Designing a minibinder against a PRC-barrel protein

The target is a PRC-barrel domain-containing protein from Sphingomonadales.

Target sequence: MKTIIIALTALGLAAPAFAQAPAVDRNEAIYSADGTKIGKVDRVLTAGDGAVSAVRVIYRGKFITIPATTLSAGEKGVTTSLSNAELKKL

Starting minibinder: GFSNYYVEIRREGDEYVVIIYAPGKPPLRYRSKSENSRVRAVQLSERRFRIYIIDDDGDVQYLDIEVPQ

Backbone model:
């Protein structure tokens, strides 16, 4: 066992906690289903078990909260299944 | 009256905190991580402010804030 190698592996321990949900980080762009960029993640919201439950995004001058259940990986990046009409209601 | 609003922008760690002071009211606070961003506040009207977040890649976002009466 090499101490240097294990120290680097220990720094990587945070990765297993993130493997359970789509990778969504602060400042990441979120797209609508039609490929339009709606905004960037201002804050990642987590449930009590640490899973991502929602993201807060600045959209049209306001904070909106997009449920994680609507998010998936798309061609341009993280994409919500919500339409612009649905997003405006948030 | 209540026209003497002012805005303070502080850096707290890796975040900017925009603080809007209104006479007789608690300060309104907005926090944004702006490690590679500039933050500028503009007063649009007596109680309305626009906060621009300008990323170093040229991307610009804005947040409109209204101070309650």
């Amino acid at each position: 066992m090499k101490t240097i190698i294990i120290a680097l592996t220990a720094l990587g321990l945070a990765a297993p906690a993130f493997a359970q949900a789509p990778a969504v980080d602060r400042n990441e762009a979120i797209y609508s289903a039609d490929g339009t960029k709606i905004g960037k993640v201002d804050r990642v919201l987590t449930a009590g078990d640490g899973a991502v439950s929602a993201v807060r995004v600045i959209y049209r001058g306001k904070f909106i909260t997009i449920p994680a259940t609507t998010l998936s990986a798309g061609e341009k990046g993280v994409t919500t299944s919500l339409s612009n009409a649905e997003l405006k209601k948030l | 009256g209540f026209s003497n609003y002012y805005v303070e922008i502080r850096r707290e760690g890796d975040e900017y905190v925009v603080i809007i002071y209104a006479p007789g009211k608690p300060p309104l606070r907005y926090r944004s991580k702006s490690e590679n961003s500039r933050v500028r506040a503009v007063q649009l009207s007596e109680r309305r402010f626009r906060i621009y977040i300008i990323d170093d890649d040229g991307d610009v976002q804005y947040l409109d804030i209204e101070v309650p009466q």

Every structure and every change in binding here is a computational prediction, unconfirmed by measurement.

Q: What consequence do the binder replacements Tyr30Asn, Asp57Glu and Leu63Tyr have for binding to the target?

A: Predicted binding becomes weaker. In the starting binder, Tyr30 and Leu63 rest against target Phe63 from separate strands, Leu63 also meets target Lys62, and loop residue Asp57 forms a salt bridge with target Lys40. The variant cannot be placed reliably, so its contacts are unknown. Trading the ring at position 30 for a small amide may cost nonpolar contact, though no replacement is tested alone. The starting sequence remains the working design.

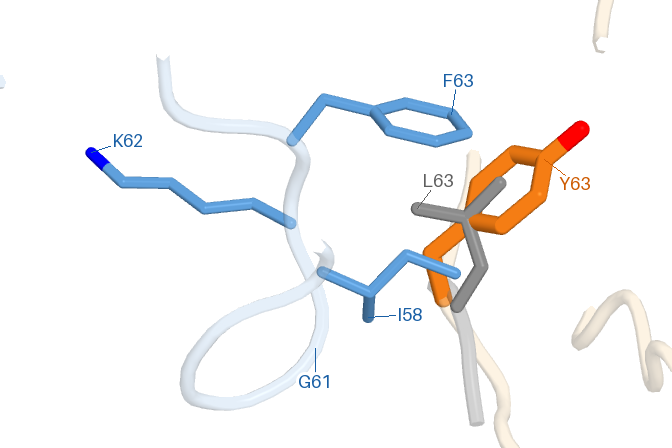
Leu63Tyr beside target Ile58, Gly61, Lys62 and Phe63, with the old side chain in gray, the new one in orange and target residues in blue. Here and below, any dashes link polar atoms that lie close in one sampled model; the text counts only contacts that most of the models share.

Q: Does the design with Asp57Gln and Asp59Trp lose or gain affinity relative to the working design?

A: It loses a great deal of predicted affinity. Both binder aspartates pair with target Lys40, and Asp59, on the sixth strand, also reaches target Lys37. No trustworthy complex emerges for the variant. Removing negative charge while adding a bulky ring may suit these lysines poorly. Neither replacement is kept.

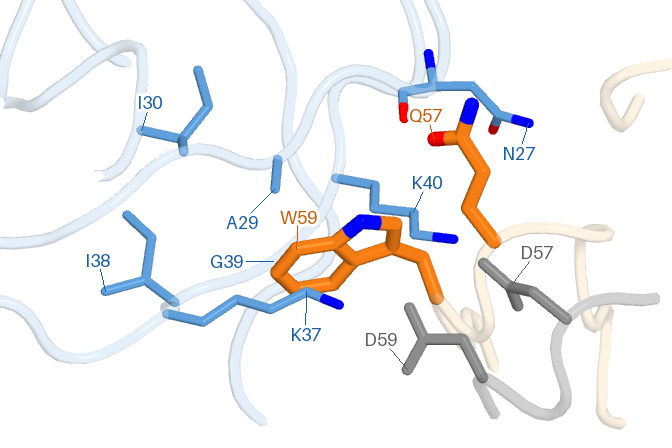
Asp59Trp and Asp57Gln overlaid on the earlier pose, near target residues including Lys37, Gly39 and Lys40.

Q: Is binding gained or reduced with Asp57Leu and Asp64Gly?

A: Sharply reduced, according to the prediction, and the binder's placement becomes uncertain. Leucine cannot supply Asp57's salt bridge to target Lys40. Binder Asp64 shares a backbone hydrogen bond with target Gly61, which glycine could also make, although its flexibility might loosen the strand. The working design stands.

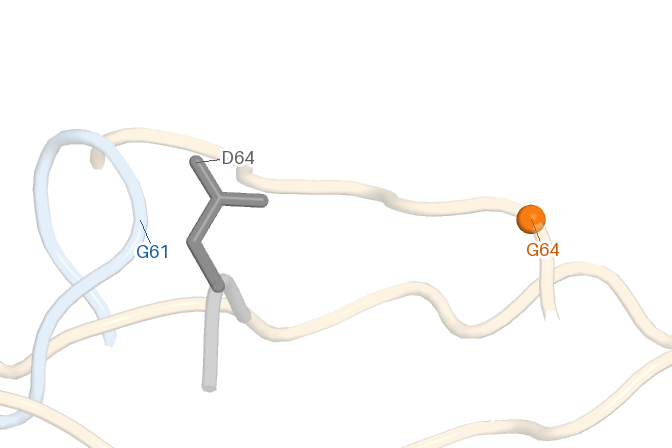
Asp64Gly overlaid on the earlier pose beside target Gly61.

Q: How do Tyr30Arg and Asp55Ala change affinity for the target?

A: They are expected to lower it greatly. The binder gives up both the ring against target Phe63 and a fifth-strand carboxylate paired with target Lys40. Either loss could matter, and there is no dependable model of the new interface. Both replacements are dropped.

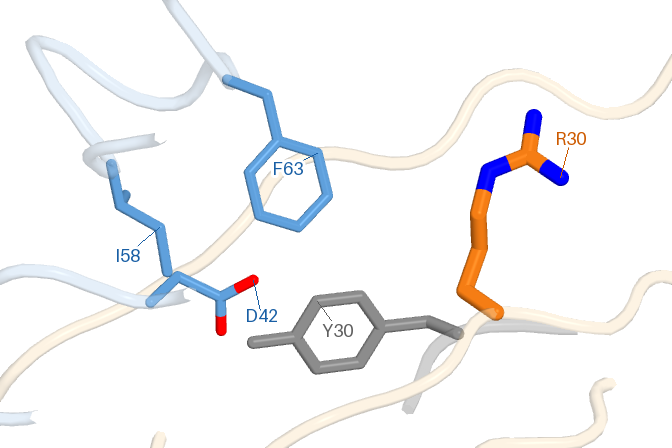
Tyr30Arg overlaid on the earlier pose, with target Asp42, Ile58 and Phe63.

Q: What do Lys33Leu and Ile53Lys do to binding?

A: Predicted binding becomes stronger. On the binder's third strand, Lys33 lies against target Arg26 and makes a backbone hydrogen bond to it. Leu33 contacts both Arg26 and Asp42 of the target, and the backbone bond moves to Asp42. Removing a positive charge beside an arginine plausibly helps, though the pair is not separated.

Binder position 53 goes from grazing target Ile58 to grazing target Asn27. Elsewhere, binder Arg31 gains a backbone hydrogen bond to target Arg56, while binder Gln61 loses its bond to the backbone of target Lys40. Both replacements enter the working design.

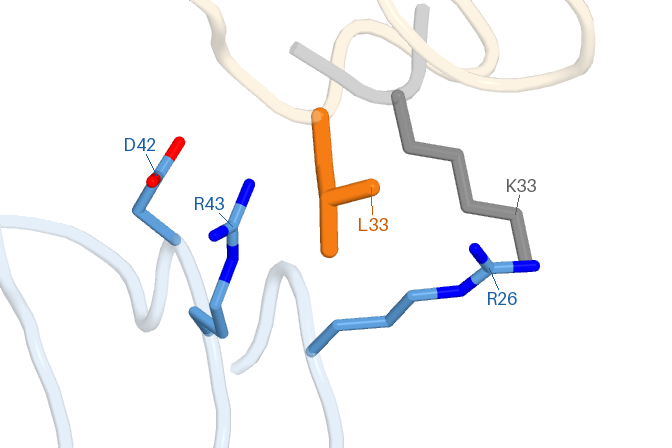
Lys33Leu with target Arg26, Asp42 and Arg43.

Q: Does the variant carrying Ser32Asn and Asp59Ala lose or gain affinity?

A: It loses heavily in the prediction. In the working design, Ser32 hydrogen-bonds to target Asp42, and Asp59 pairs with target Lys37 and Lys40. Alanine offers those lysines neither charge nor much surface, and asparagine may fit poorly at position 32, but no reliable structure supports either explanation. Neither is carried forward.

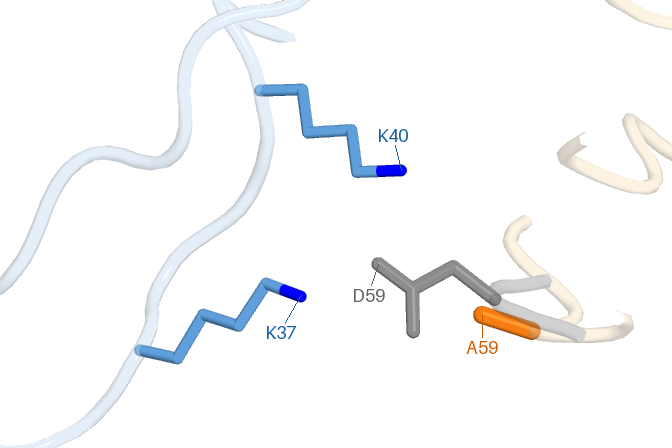
Asp59Ala overlaid on the earlier pose near target Lys37 and Lys40.

Q: Is binding gained or reduced with Leu33Met and Asp64Asn?

A: Modelled binding is greatly reduced, with no settled arrangement of the two proteins. Methionine is more flexible than the leucine lying against target Arg26 and Asp42, and asparagine removes a charge near target Gly61. Since binder Asp64 bonds through its backbone, the contacts do not readily explain so large a drop. The working design is unchanged.

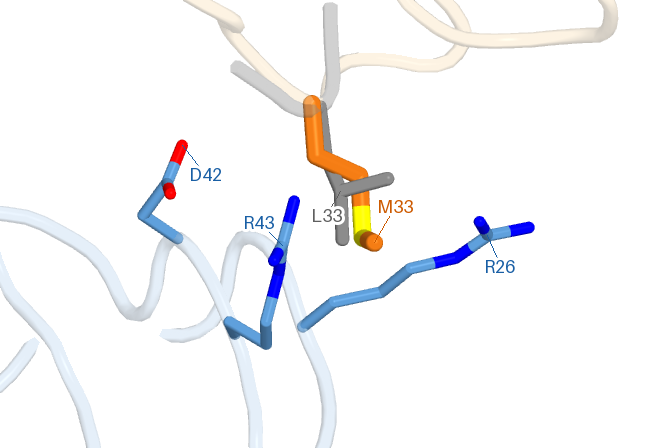
Leu33Met overlaid on the earlier pose, with target Arg26, Asp42 and Arg43.

Q: How do Phe2Leu and Glu35Ser change affinity?

A: They lower computed affinity substantially. Both sit in binder loops, where Phe2 has no lasting target contact and Glu35 forms a salt bridge with target Arg26. Serine cannot keep that bridge, but the variant's binding geometry is unresolved and the cause remains open. Both are discarded.

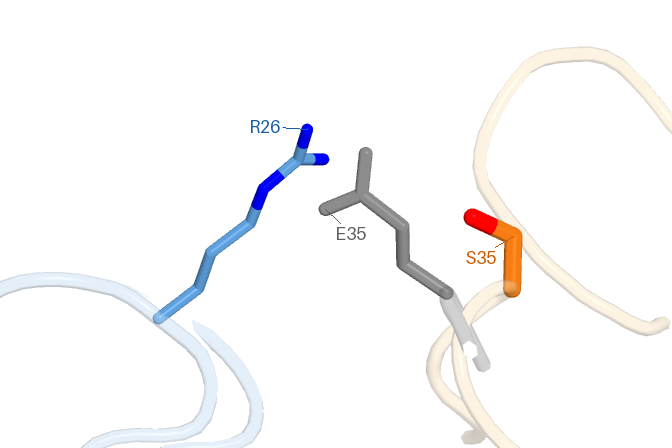
Glu35Ser overlaid on the earlier pose beside target Arg26.

Q: What consequence do Asp59Phe, Leu63Tyr and Asp64Glu have for binding?

A: Very little; predicted binding is about the same. On the binder's sixth strand, Phe59 gives up the aspartate's salt bridges and lies across target Lys37, Gly39 and Lys40. Lysines have long hydrocarbon stems, so contact with a ring may offset the lost charge pairing.

Binder Tyr63 keeps the leucine's contacts with target Lys62 and Phe63 and adds Gly61, while binder Glu64 preserves the backbone bond to that glycine. The third strand also rearranges, with Arg31 and Leu33 now touching target Phe63. With no net gain, the working design stays.

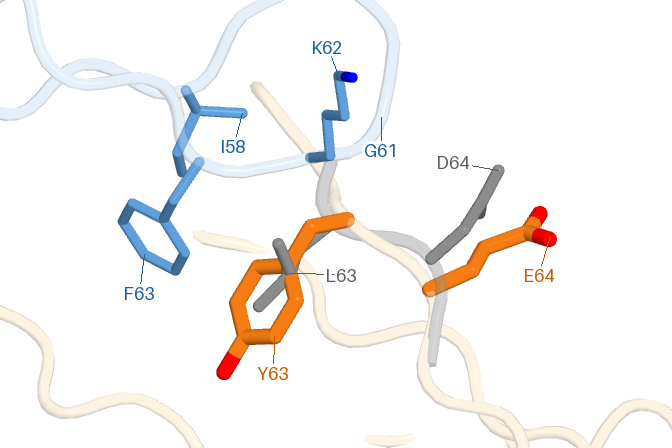
Leu63Tyr and Asp64Glu with target Ile58, Gly61, Lys62 and Phe63.

Q: Does the design with Ser32Lys, Glu35Asp and Asp59Trp lose or gain affinity?

A: It is predicted to lose much of its affinity, and it has no convincing placement. Lysine replaces the serine bonded to target Asp42, the acid paired with target Arg26 gets shorter, and a large indole replaces the aspartate at target Lys37 and Lys40. Their effects cannot be told apart, and none is kept.

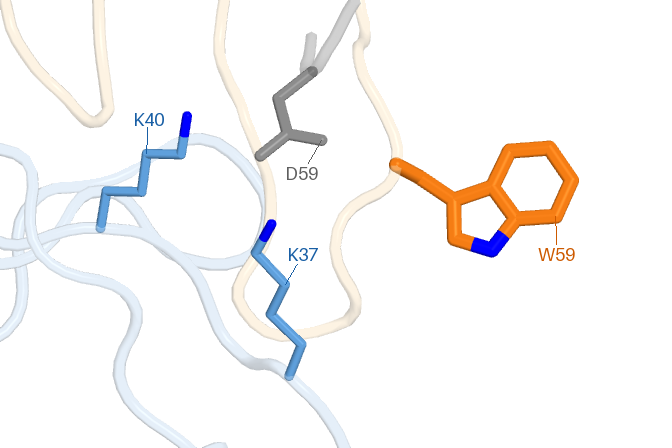
Asp59Trp overlaid on the earlier pose near target Lys37 and Lys40.

Q: Is binding gained or reduced with Ser32Ile, Glu35Ala and Gln61Glu?

A: Gained, in the model. Binder Glu61 keeps the glutamine's contact with target Ile58 and adds a hydrogen bond to the backbone of target Lys40. A carboxylate is a good acceptor and may suit these positive surroundings.

Binder Ile32 loses the serine's bond to target Asp42 and only brushes target Asp42, Ile58 and Phe63. Binder Ala35 trades the salt bridge to target Arg26 for contact with target Asn27, which binder Leu33 now meets too. Those lost polar contacts thus appear dispensable in this combination. All three replacements join the working design.

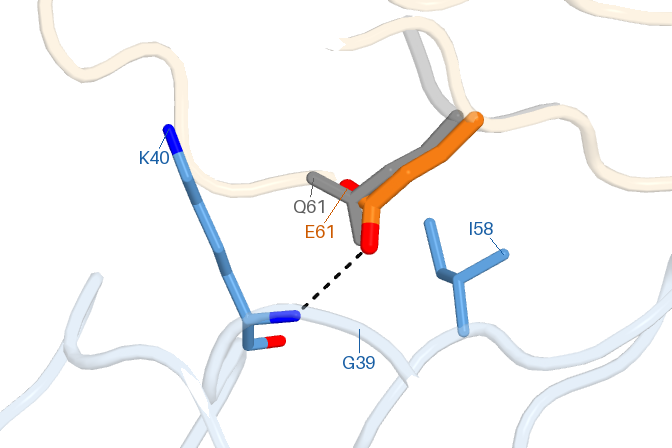
Gln61Glu with target Gly39, Lys40 and Ile58.

Q: How do Leu63His and Asp64Lys change affinity for the target?

A: Expected affinity falls steeply. Histidine puts a more polar group where the leucine meets target Lys62 and Phe63, and lysine reverses the charge near target Gly61. That glycine is flanked by target Arg60 and Lys62, so repulsion is plausible, although the complex is too uncertain to show it. The working design stands.

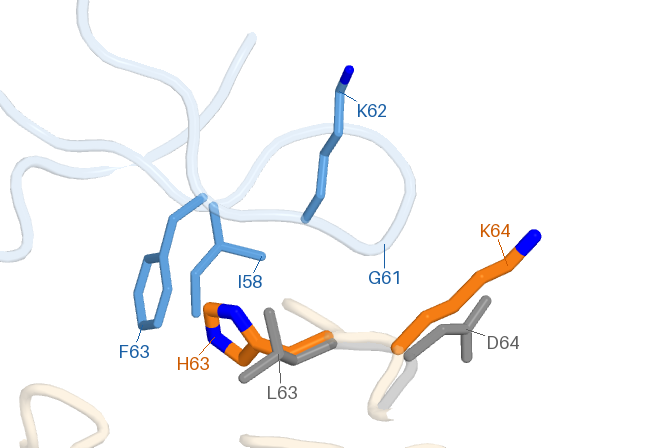
Leu63His and Asp64Lys overlaid on the earlier pose, with target Ile58, Gly61, Lys62 and Phe63.

Q: What happens to binding with Glu15Asp, Leu33Trp and Tyr62Ser?

A: Predicted binding becomes weaker. Binder Asp15 keeps the glutamate's salt bridge to target Arg43, and binder Trp33 retains the contacts with target Arg26 and Asp42 but loses Asn27. Binder Tyr62 rests on target Arg60 and Gly61 and shares a backbone bond with the glycine, whereas Ser62 only skims target Ile58 and Gly61.

Losing that ring may contribute, as may the loss of a salt bridge between binder Asp14 and target Arg26. The replacements are set aside.

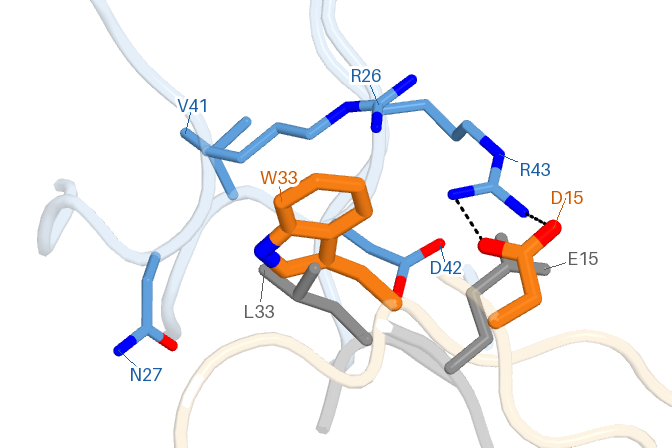
Leu33Trp and Glu15Asp with target Arg26, Asn27, Val41, Asp42 and Arg43.

Q: Does the variant with Asn4Tyr and Leu33Gly lose or gain affinity?

A: It loses a large amount of computed affinity. Binder loop position 4 has no persistent target contact before or after. Binder Gly33 keeps the backbone bond to target Asp42 but has no side chain to press against target Arg26, Asn27 and Asp42, which suggests that this packing matters. Binder Tyr62 also loses its backbone bond to target Gly61. Neither replacement is retained.

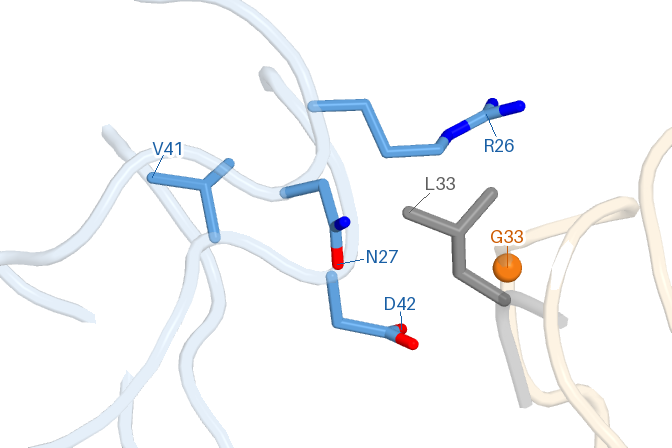
Leu33Gly with target Arg26, Asn27, Val41 and Asp42.

Q: Is binding gained or reduced with Val17Glu and Arg38Pro?

A: The prediction shows a gain. Neither position 17, on the binder's second strand, nor position 38, in a loop, consistently touches the target in either form. Elsewhere, binder Asp55 shifts its salt bridge from target Lys40 to Lys37 while resting against Lys40, and binder Asp56 gains a bridge to Lys40. Binder Ala35 and Asp59 lose their packing against target Asn27 and Lys40, respectively.

The effect seems indirect, perhaps from a more negative binder facing a basic site or from a loop stiffened by proline. The working design takes both replacements.

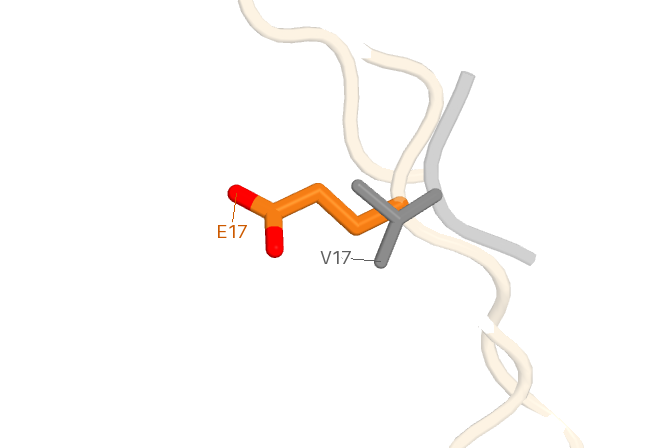
Val17Glu, with no target residue close enough to be drawn.

Q: How do Arg31Ile and Arg40Glu change affinity?

A: They leave predicted affinity roughly unchanged. Binder Ile31 settles against target Phe63, and the backbone bond to target Arg56 passes from binder position 31 to 32. Similarly, binder Ser34 takes over from Leu33 in touching target Arg26 and bonding to target Asp42, so gains and losses may cancel. Binder position 40, on the fourth strand, makes no stable contact either way. The working design stays as it is.

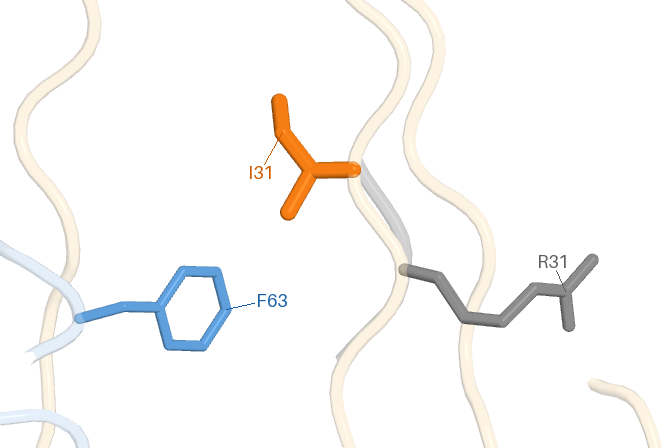
Arg31Ile beside target Phe63, with the old binder overlaid on the new pose.

Q: What consequence do Asp14Lys, Asp55Gln and Asp59Trp have for binding?

A: Modelled binding becomes far weaker, and no credible complex appears. In the working design, Asp14 pairs with target Arg26, while Asp55 and Asp59 pair with target Lys37. Removing these acids and putting a positive charge near the arginine likely spoils the charge match. All three replacements are dropped.

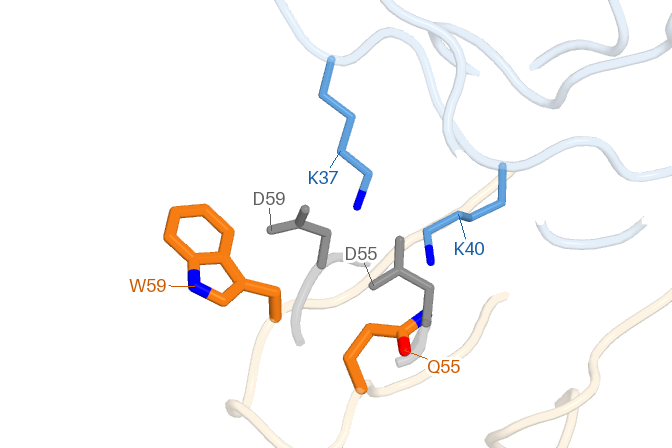
Asp59Trp and Asp55Gln overlaid on the earlier pose near target Lys37 and Lys40.

Q: Does the design with Glu15Trp and Asp59Trp lose or gain affinity?

A: It suffers a large predicted loss. In the working design, Glu15 now pairs with target Arg26, and Asp59 with target Lys37. Tryptophan can form neither salt bridge and may be hard to accommodate, though where this variant would sit is unclear. Neither replacement is kept.

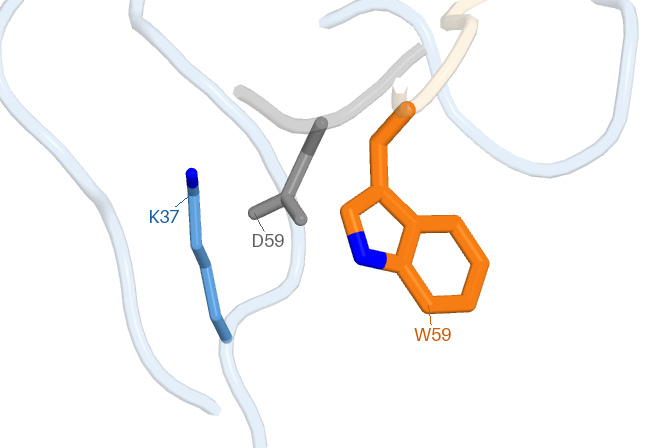
Asp59Trp overlaid on the earlier pose beside target Lys37.

The best design overall carries Val17Glu, Ser32Ile, Lys33Leu, Glu35Ala, Arg38Pro, Ile53Lys and Gln61Glu. Its predicted binding is far better than that of the starting binder, and its interface is modelled with confidence.

Final sequence: GFSNYYVEIRREGDEYEVIIYAPGKPPLRYRILSANSPVRAVQLSERRFRIYKIDDDGDVEYLDIEVPQ

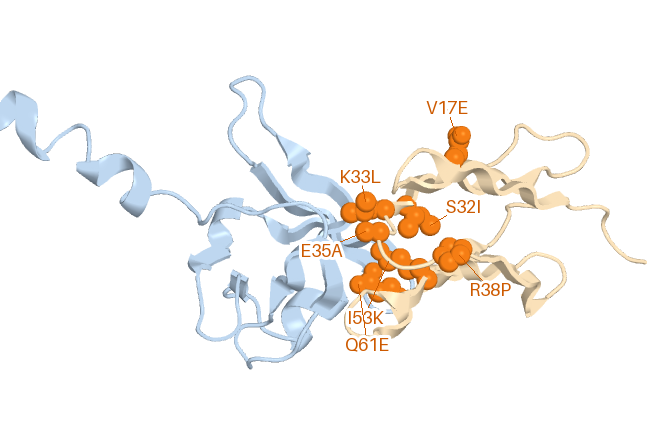
The final complex, with the target in pale blue, the binder in pale orange and side chains that differ from the start as orange spheres.

The predictions favor a binder that presents acidic side chains to this target's basic surface. Binder Asp14 and Glu15 pair with target Arg26, while binder Asp55, Asp56, Asp57 and Asp59 gather around target Lys37 and Lys40. Binder Glu61 bonds to the backbone of that same Lys40. Some acids can go, since Ala35 is part of an improvement and Phe59 is tolerated in one combination.

They also favor nonpolar contact alongside backbone hydrogen bonds. On the binder, that means leucine at 33 against target Arg26, Asn27 and Asp42, tyrosine at 62 against target Arg60 and Gly61, and leucine, or possibly tyrosine, at 63 against target Lys62 and Phe63. Binder positions 31, 33 and 64 make backbone bonds to target Arg56, Asp42 and Gly61, respectively, and designs fare best with an acid at 64.

The predictions argue against stripping several acids from the interface, shrinking binder position 33 or 62, or placing tryptophan at 59. Because every design changes more than one position, these preferences are firmer for the combinations than for any single replacement.